# Mutating a helical minibinder against a DUF4399 domain-containing protein

The starting design was a 76-residue minibinder that laid its second and third helices across loops and strands of its target, a DUF4399 domain-containing protein.

Target: MTPLASRLIQTLFCSAVLLASAASVTSAARAAEPSVSFTAPMDGATVTSPFDVKFAVSGMEIKPLGDMTPNTGHHHLLINAGPIPKGAPIPMDDTHLHYGKGQTEAKITLPPGKYALTMQFGDGAHQSYGPAMSKTINITVK

Starting binder: MEVVRRILSLSDDEAIEAFARNIAELFRELRGEEGYAYIRNVAYRIEEAEGEEGEREVRRRIRELKRYLRREYARQ

Predicted structure:
Amino acid sequence: MTPLASRLIQTLFCSAVLLASAASVTSAARAAEPSVSFTAPMDGATVTSPFDVKFAVSGMEIKPLGDMTPNTGHHHLLINAGPIPKGAPIPMDDTHLHYGKGQTEAKITLPPGKYALTMQFGDGAHQSYGPAMSKTINITVK
Amino acid sequence: MEVVRRILSLSDDEAIEAFARNIAELFRELRGEEGYAYIRNVAYRIEEAEGEEGEREVRRRIRELKRYLRREYARQ
């Protein structure tokens, strides 16, 4: 019913040329990428308040608020909020907790319920490094 | 100097909220180590504040920041 040959030929021809050029470069770039993670709690965990939150960074260094050294920053814990776009400001409020001394752990109290916790890395001037330097986990507080 | 002027026009409690919401823009408006030290002092007290004593400490630091901003703003 549908002509098969004409659509497949055009798609394959363009894709094949681009893939050959990019293969050797992409492998090296991916090995160097920085990241953030939760080391506690685990994604999907059930916890009781107060509970420990522990965080880690790789590929960047932790520095306190006001240190403008490139590729450094500190952690922000976002409660029921998603990652903040790169370069956008990170506020300080009850759902955007700030660890400006370079803390890598905190004790958190939340009412019973389900929560999305987002760890967002930000620079010394409170600007986000974007979703690539964030991690979201989902937890249940009893 | 929009965040600076706003902080200076507000009560201490309102200025604390404006500071917290706009801390990144404040870093852009103030440049240099002295300004950054005043920003750090307010932010650290907000992080550590518990109870009425913590709130009094934050108010003290916002007043120190306001005094600095008033001096620096007048030189512009």
């Amino acid at each position: 019913m549908t002509p098969l040959a004409s659509r497949l030929i055009q798609t394959l021809f363009c894709s094949a040329v681009l893939l050959a050029s990019a293969a050797s470069v992409t492998s090296a770039a991916r090995a160097a990428e920085p990241s953030v993670s939760f080391t506690a709690p685990m994604d999907g965990a059930t916890v009781t308040s107060p509970f420990d939150v522990k965080f880690a960074v790789s590929g960047m260094e932790i520095k306190p608020l006001g240190d403008m050294t490139p590729n450094t920053g500190h952690h922000h814990l976002l409660i029921n909020a998603g990652p903040i776009p790169k370069g956008a400001p990170i506020p300080m409020d009850d759902t955007h907790l700030h660890y400006g001394k370079g803390q890598t752990e905190a004790k958190i109290t939340l009412p019973p319920g389900k929560y999305a916790l987002t760890m967002q890395f930000g620079d010394g001037a409170h600007q986000s490094y974007g979703p690539a330097m964030s991690k979201t986990i989902n937890i249940t507080v009893k | 100097m929009e965040v600076v002027r706003r902080i200076l026009s507000l009560s201490d409690d309102e200025a604390i909220e404006a500071f917290a919401r706009n801390i990144a823009e404040l870093f852009r408006e103030l440049r240099g180590e002295e300004g950054y030290a005043y920003i750090r002092n307010v932010a650290y007290r907000i992080e550590e504040a518990e109870g009425e004593e913590g709130e009094r400490e934050v108010r003290r630091r916002i007043r120190e920041l306001k005094r600095y901003l008033r001096r620096e703003y007048a030189r512009q």

On helix 2, Phe27 lay against target Leu65, Gly66, Met68 and Ala125, while Ile23 and Ala24 met target His126. On helix 3, Ala43 and Ile46 touched target Met92, and Tyr44, Glu47 and Glu48 faced a more polar stretch, target His98 to Gln103.

All structures and effects on binding here were computed by prediction, not measured. Each trial mutated the current lead, the best binder up to that point. Residues belong to the binder unless marked as the target's.

## Trial 1: Phe27→His and Glu47→Leu

Phe27→His with Glu47→Leu gave a far worse predicted binder, with no reliable placement on the target. Histidine made a largely nonpolar contact more polar, and leucine could not reproduce Glu47's hydrogen bonds to target His98, Gln103 and the Gly100 backbone. Either could have been responsible.

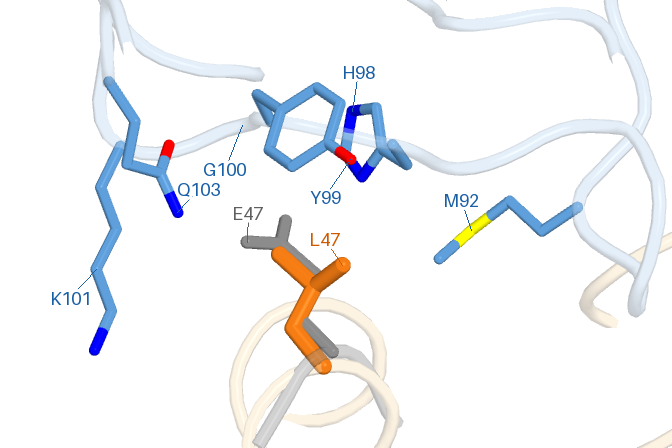
Glu47→Leu overlaid on the earlier pose, with the old side chain gray, the new one orange, and target residues including His98, Gly100 and Gln103 blue. In every panel, a dashed line is a polar contact in that particular model; some don't hold up in repeat predictions, and the text doesn't count them.

## Trial 2: Tyr36→Val and Glu47→Val

Once Tyr36→Val and Glu47→Val were introduced, predicted binding became much weaker and the pose uncertain. Valine is short and nonpolar, so it probably replaced neither Tyr36's reach to target Met68 nor Glu47's hydrogen bonds.

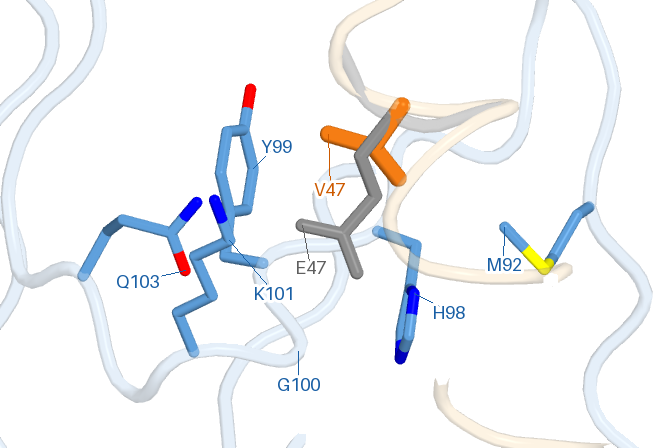
Glu47→Val overlaid on the earlier pose, near target His98, Gly100 and Gln103.

## Trial 3: Asp12→Glu and Tyr44→Trp

Computationally, the binder carrying Asp12→Glu and Tyr44→Trp bound comparably to the current lead, which was retained. Position 12 made no lasting target contact. Tryptophan lost tyrosine's packing against target Leu65 and Gly100 but still touched Lys101 and hydrogen-bonded to the Gly100 backbone, suggesting that another aromatic ring could serve.

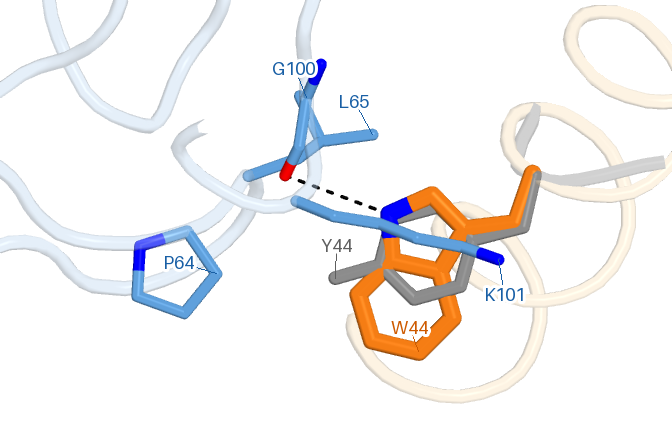
Tyr44→Trp beside target Leu65, Gly100 and Lys101.

## Trial 4: Ala24→Glu and Arg28→Pro

Ala24→Glu with Arg28→Pro made a much worse binder in the prediction, without a dependable pose. Glutamate may have crowded alanine's place against target Pro89 and His126. Arg28 had only grazed target Gln127, but proline, lacking a backbone NH, could have disrupted helix 2.

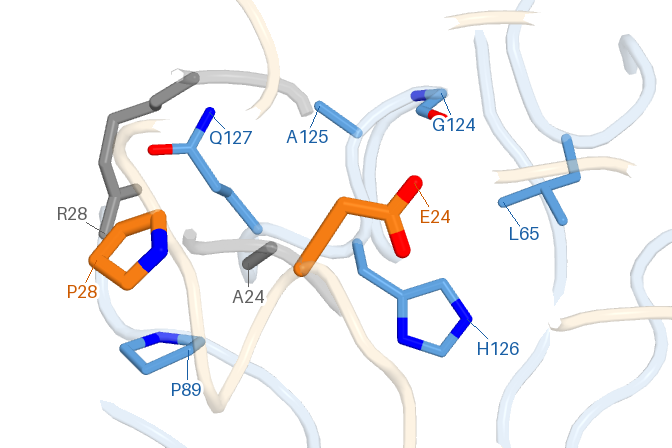
Ala24→Glu and Arg28→Pro overlaid on the earlier pose, near target Pro89, His126 and Gln127.

## Trial 5: Ala20→Val and Ile23→Glu

With Ala20→Val and Ile23→Glu in place, modelled binding became far weaker, and no clear pose emerged. Ile23 had rested on target Leu65 and His126, where burying a charge was probably costly. Branched valine might also have disturbed Ala20's packing and backbone hydrogen bond with target Met92.

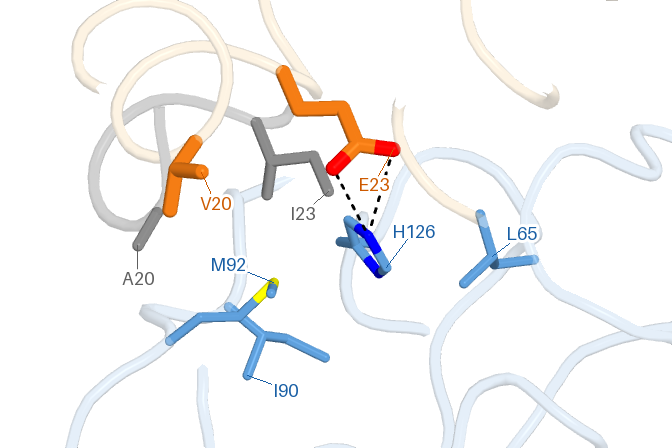
Ala20→Val and Ile23→Glu near target Leu65, Met92 and His126.

## Trial 6: Arg21→Ile and Glu48→Asp

Computationally, the binder carrying Arg21→Ile and Glu48→Asp bound less favorably than the current lead, and its placement was uncertain. Arg21 had merely brushed target Pro91, whereas Glu48 had formed a salt bridge with target Lys101. Aspartate kept the charge but may have lacked the reach.

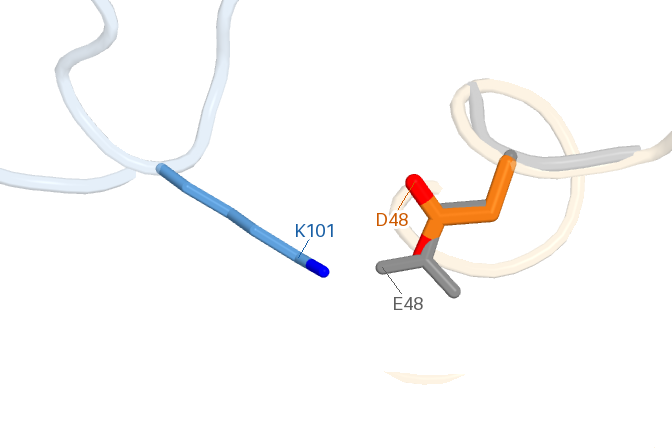
Glu48→Asp overlaid on the earlier pose, beside target Lys101.

## Trial 7: Arg28→Lys and Arg40→Val

Arg28→Lys with Arg40→Val gave a better predicted binder, which became the current lead. Lys28 turned a glancing contact with target Gln127 into a hydrogen bond. Val40 touched target Leu65 as arginine had, perhaps suiting that nonpolar partner better without a charge. Neither mutation was tested alone.

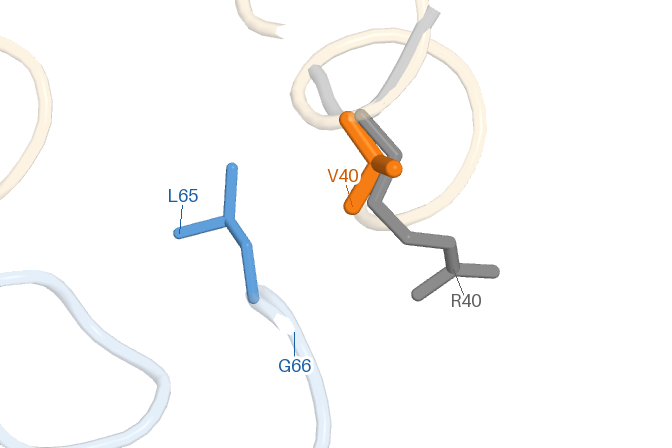
Arg40→Val beside target Leu65 and Gly66.

## Trial 8: Glu47→Met

Once Glu47→Met was introduced, predicted binding became far weaker, with no trustworthy pose. This mutation isolated position 47. Methionine has ample length but no carboxylate, which pointed to the hydrogen bonds with target His98, Gly100 and Gln103 as the important loss.

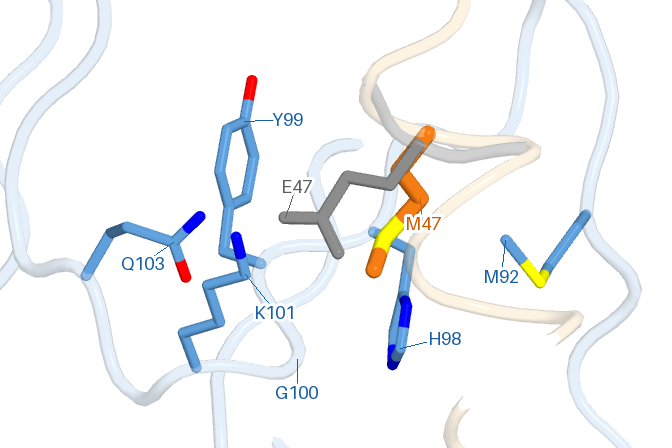
Glu47→Met overlaid on the earlier pose, near target His98, Gly100 and Gln103.

## Trial 9: Ala43→Glu and Glu47→Gln

Computationally, the binder carrying Ala43→Glu and Glu47→Gln bound far less favorably than the current lead and could not be placed reliably. Glu43 brought charge to a nonpolar contact with target Met92. Gln47 kept glutamate's shape, but its neutral amide may have partnered target His98 poorly.

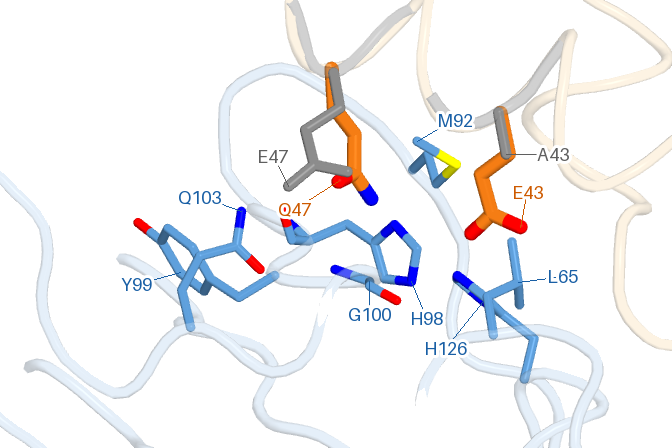
Ala43→Glu and Glu47→Gln overlaid on the earlier pose, near target Met92, His98 and Gln103.

## Trial 10: Ala24→Thr and Tyr38→His

Ala24→Thr with Tyr38→His produced a better predicted binder, and both were carried forward. Threonine kept alanine's contact with target Pro89, added Gln127, and hydrogen-bonded to the target backbone at Ala125 and His126. Nearby, Ile23 traded target Leu65 for Met92. Position 38 had no persistent target contact, so the small, polar Thr24 was the likelier contributor, though it was not isolated.

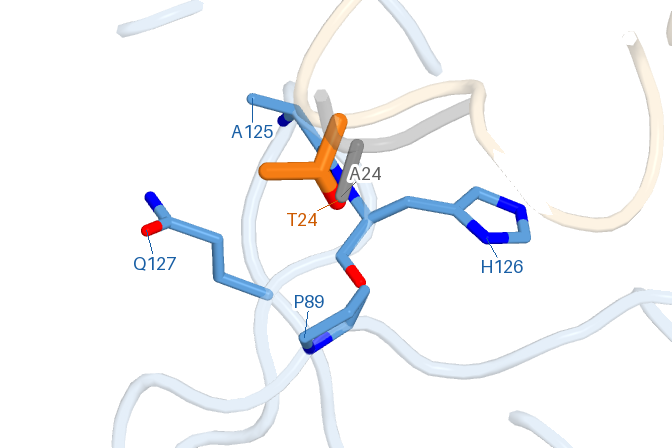
Ala24→Thr among target Pro89, Ala125, His126 and Gln127.

## Trial 11: Ala43→Phe

Once Ala43→Phe was introduced, the design became a tighter predicted binder and the current lead. Alanine had scarcely reached target Leu65 and Met92. The ring packed against both and against target His98 and His126, apparently filling unused space.

Elsewhere, Lys28's hydrogen bond to target Gln127 reappeared, Tyr44 exchanged packing on target Gly100 for Leu65 and His98, and Ala20 lost its packing and backbone hydrogen bond with target Met92.

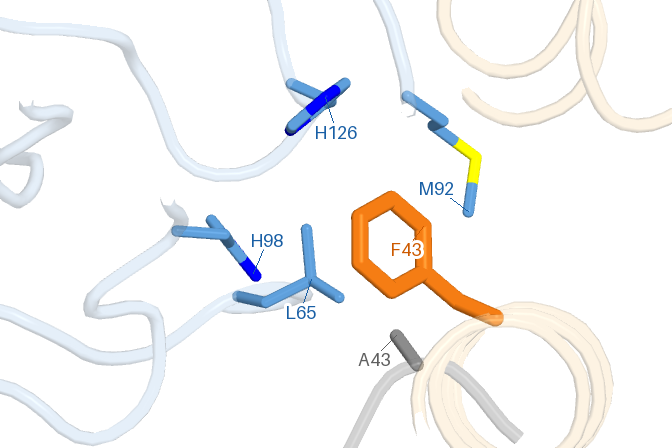
Ala43→Phe among target Leu65, Met92, His98 and His126.

## Trial 12: Tyr36→Ile and Phe43→His

Computationally, the binder carrying Tyr36→Ile and Phe43→His bound much less favorably than the current lead. Ile36 lost target Met68 and only skimmed Gly66. His43 kept phenylalanine's partners and even hydrogen-bonded to target His126, but the pose shifted and Thr24 lost its bond to that residue's backbone. The new bond apparently could not offset the losses.

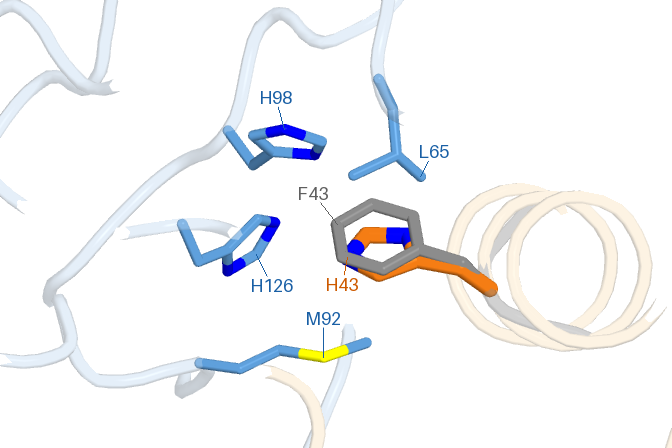
Phe43→His among target Leu65, Met92, His98 and His126, with the old binder overlaid on the new pose.

## Trial 13: Ile23→Val and Phe27→Met

Ile23→Val with Phe27→Met gave a far worse predicted binder, lacking a well-defined pose. Both stayed hydrophobic, so shape probably mattered: valine shortened the reach to target His126, and methionine removed the flat ring lying against the target's Leu65–Met68 loop.

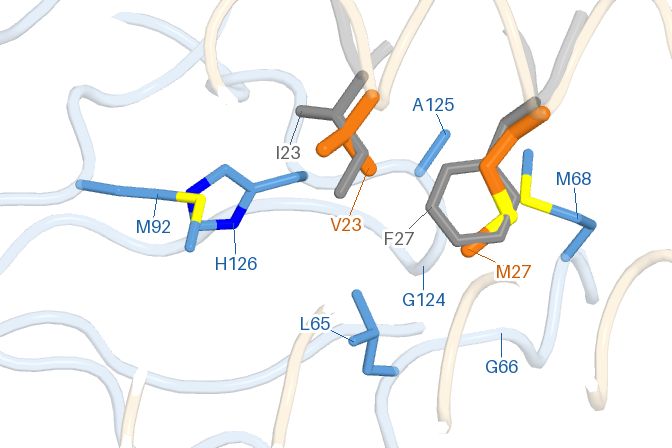
Ile23→Val and Phe27→Met near target Leu65, Met68, Ala125 and His126.

## Trial 14: Tyr44→Phe and Arg61→Lys

With Tyr44→Phe and Arg61→Lys introduced, predicted binding was neither tighter nor weaker, and the current lead stayed. Phe44 lost the hydrogen bond to the target's Gly100 backbone yet packed against target Leu65, Gly100 and Lys101, so the hydroxyl seemed dispensable. Position 61 made no consistent target contact.

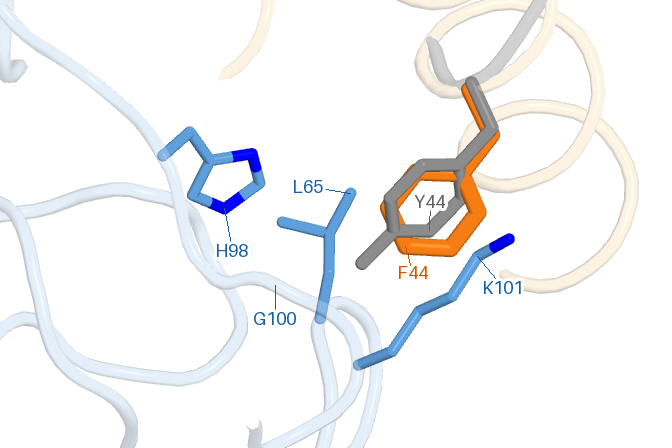
Tyr44→Phe near target Leu65, Gly100 and Lys101, with the old binder overlaid on the new pose.

## Trial 15: Tyr44→Ile

Computationally, the binder carrying Tyr44→Ile bound far less favorably than the current lead. Isoleucine kept target Lys101 but lost Leu65, His98 and Gly100. Ala20 regained target Met92, while Lys28 lost its bond to target Gln127. Given the tolerance for tryptophan and phenylalanine, position 44 appeared to need an aromatic ring.

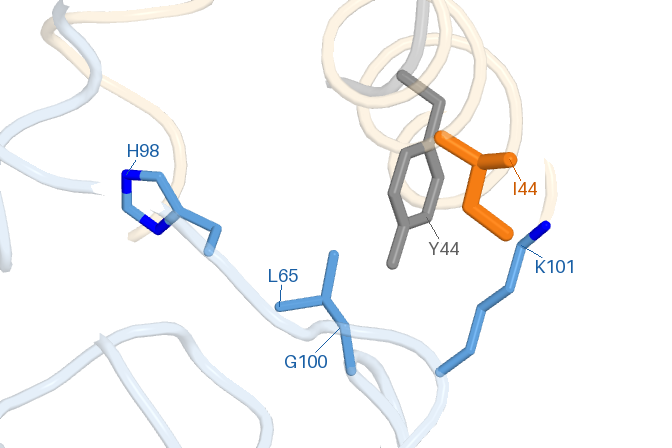
Tyr44→Ile near target Leu65, His98, Gly100 and Lys101.

## Trial 16: Glu47→Met

Glu47→Met, now alongside Thr24 and Phe43, again gave a far worse predicted binder with no settled pose. The contacts added elsewhere apparently could not replace Glu47's hydrogen bond and packing with target His98.

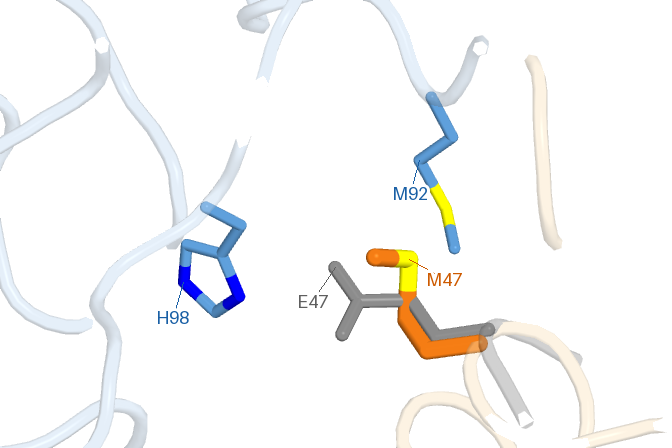
Glu47→Met overlaid on the earlier pose, near target Met92 and His98.

## Trial 17: Ala20→Lys and Tyr68→Phe

Once Ala20→Lys and Tyr68→Phe were introduced, predicted binding became tighter, and both were kept. Lys20 packed against target Met92, which alanine by then hardly reached, plausibly using the nonpolar stem of its side chain. Binder position 68 made no stable target contact, though an effect through the fold could not be excluded.

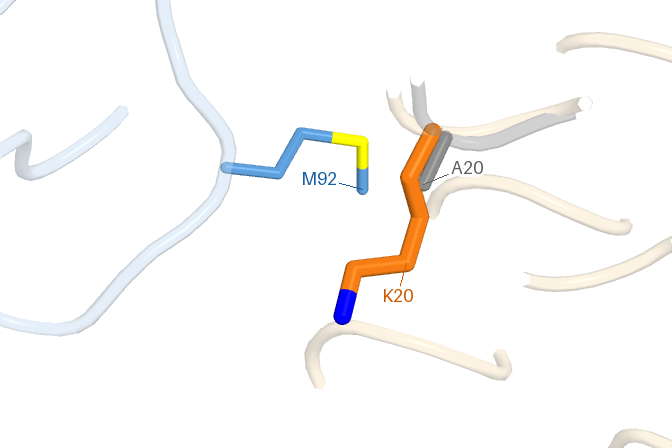
Ala20→Lys beside target Met92.

## The final design and what the target wants

The best design combined Ala20→Lys, Ala24→Thr, Arg28→Lys, Tyr38→His, Arg40→Val, Ala43→Phe and Tyr68→Phe. It was predicted to bind far better than the start, with a confidently modelled interface.

Final binder: MEVVRRILSLSDDEAIEAFKRNITELFKELRGEEGYAHIVNVFYRIEEAEGEEGEREVRRRIRELKRFLRREYARQ

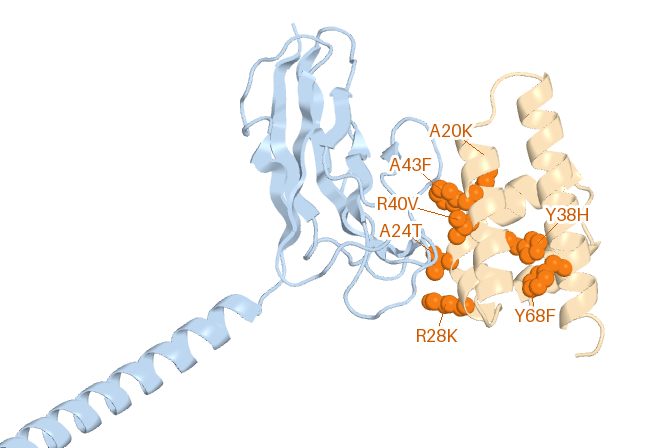
The final complex, with the target pale blue, the binder pale orange and side chains that differ from the start as orange spheres.

The predictions favored aromatic packing around target Leu65, supplied by Phe27, Phe43 and a ring at 44, and flanked by Ile23, Tyr36, Val40 and Ile46. They also favored glutamate at 47, hydrogen-bonded to target His98. With less certainty, because the mutations came in pairs, they favored threonine at 24 against the target backbone, lysine at 28 for target Gln127, and lysine at 20 along target Met92.

The clearest changes to avoid were replacing Glu47 and removing the ring at 44. Paired mutations also argued against glutamate at 23, 24 or 43, proline in helix 2, and smaller or more polar substitutes for the rings at 27, 36 and 43.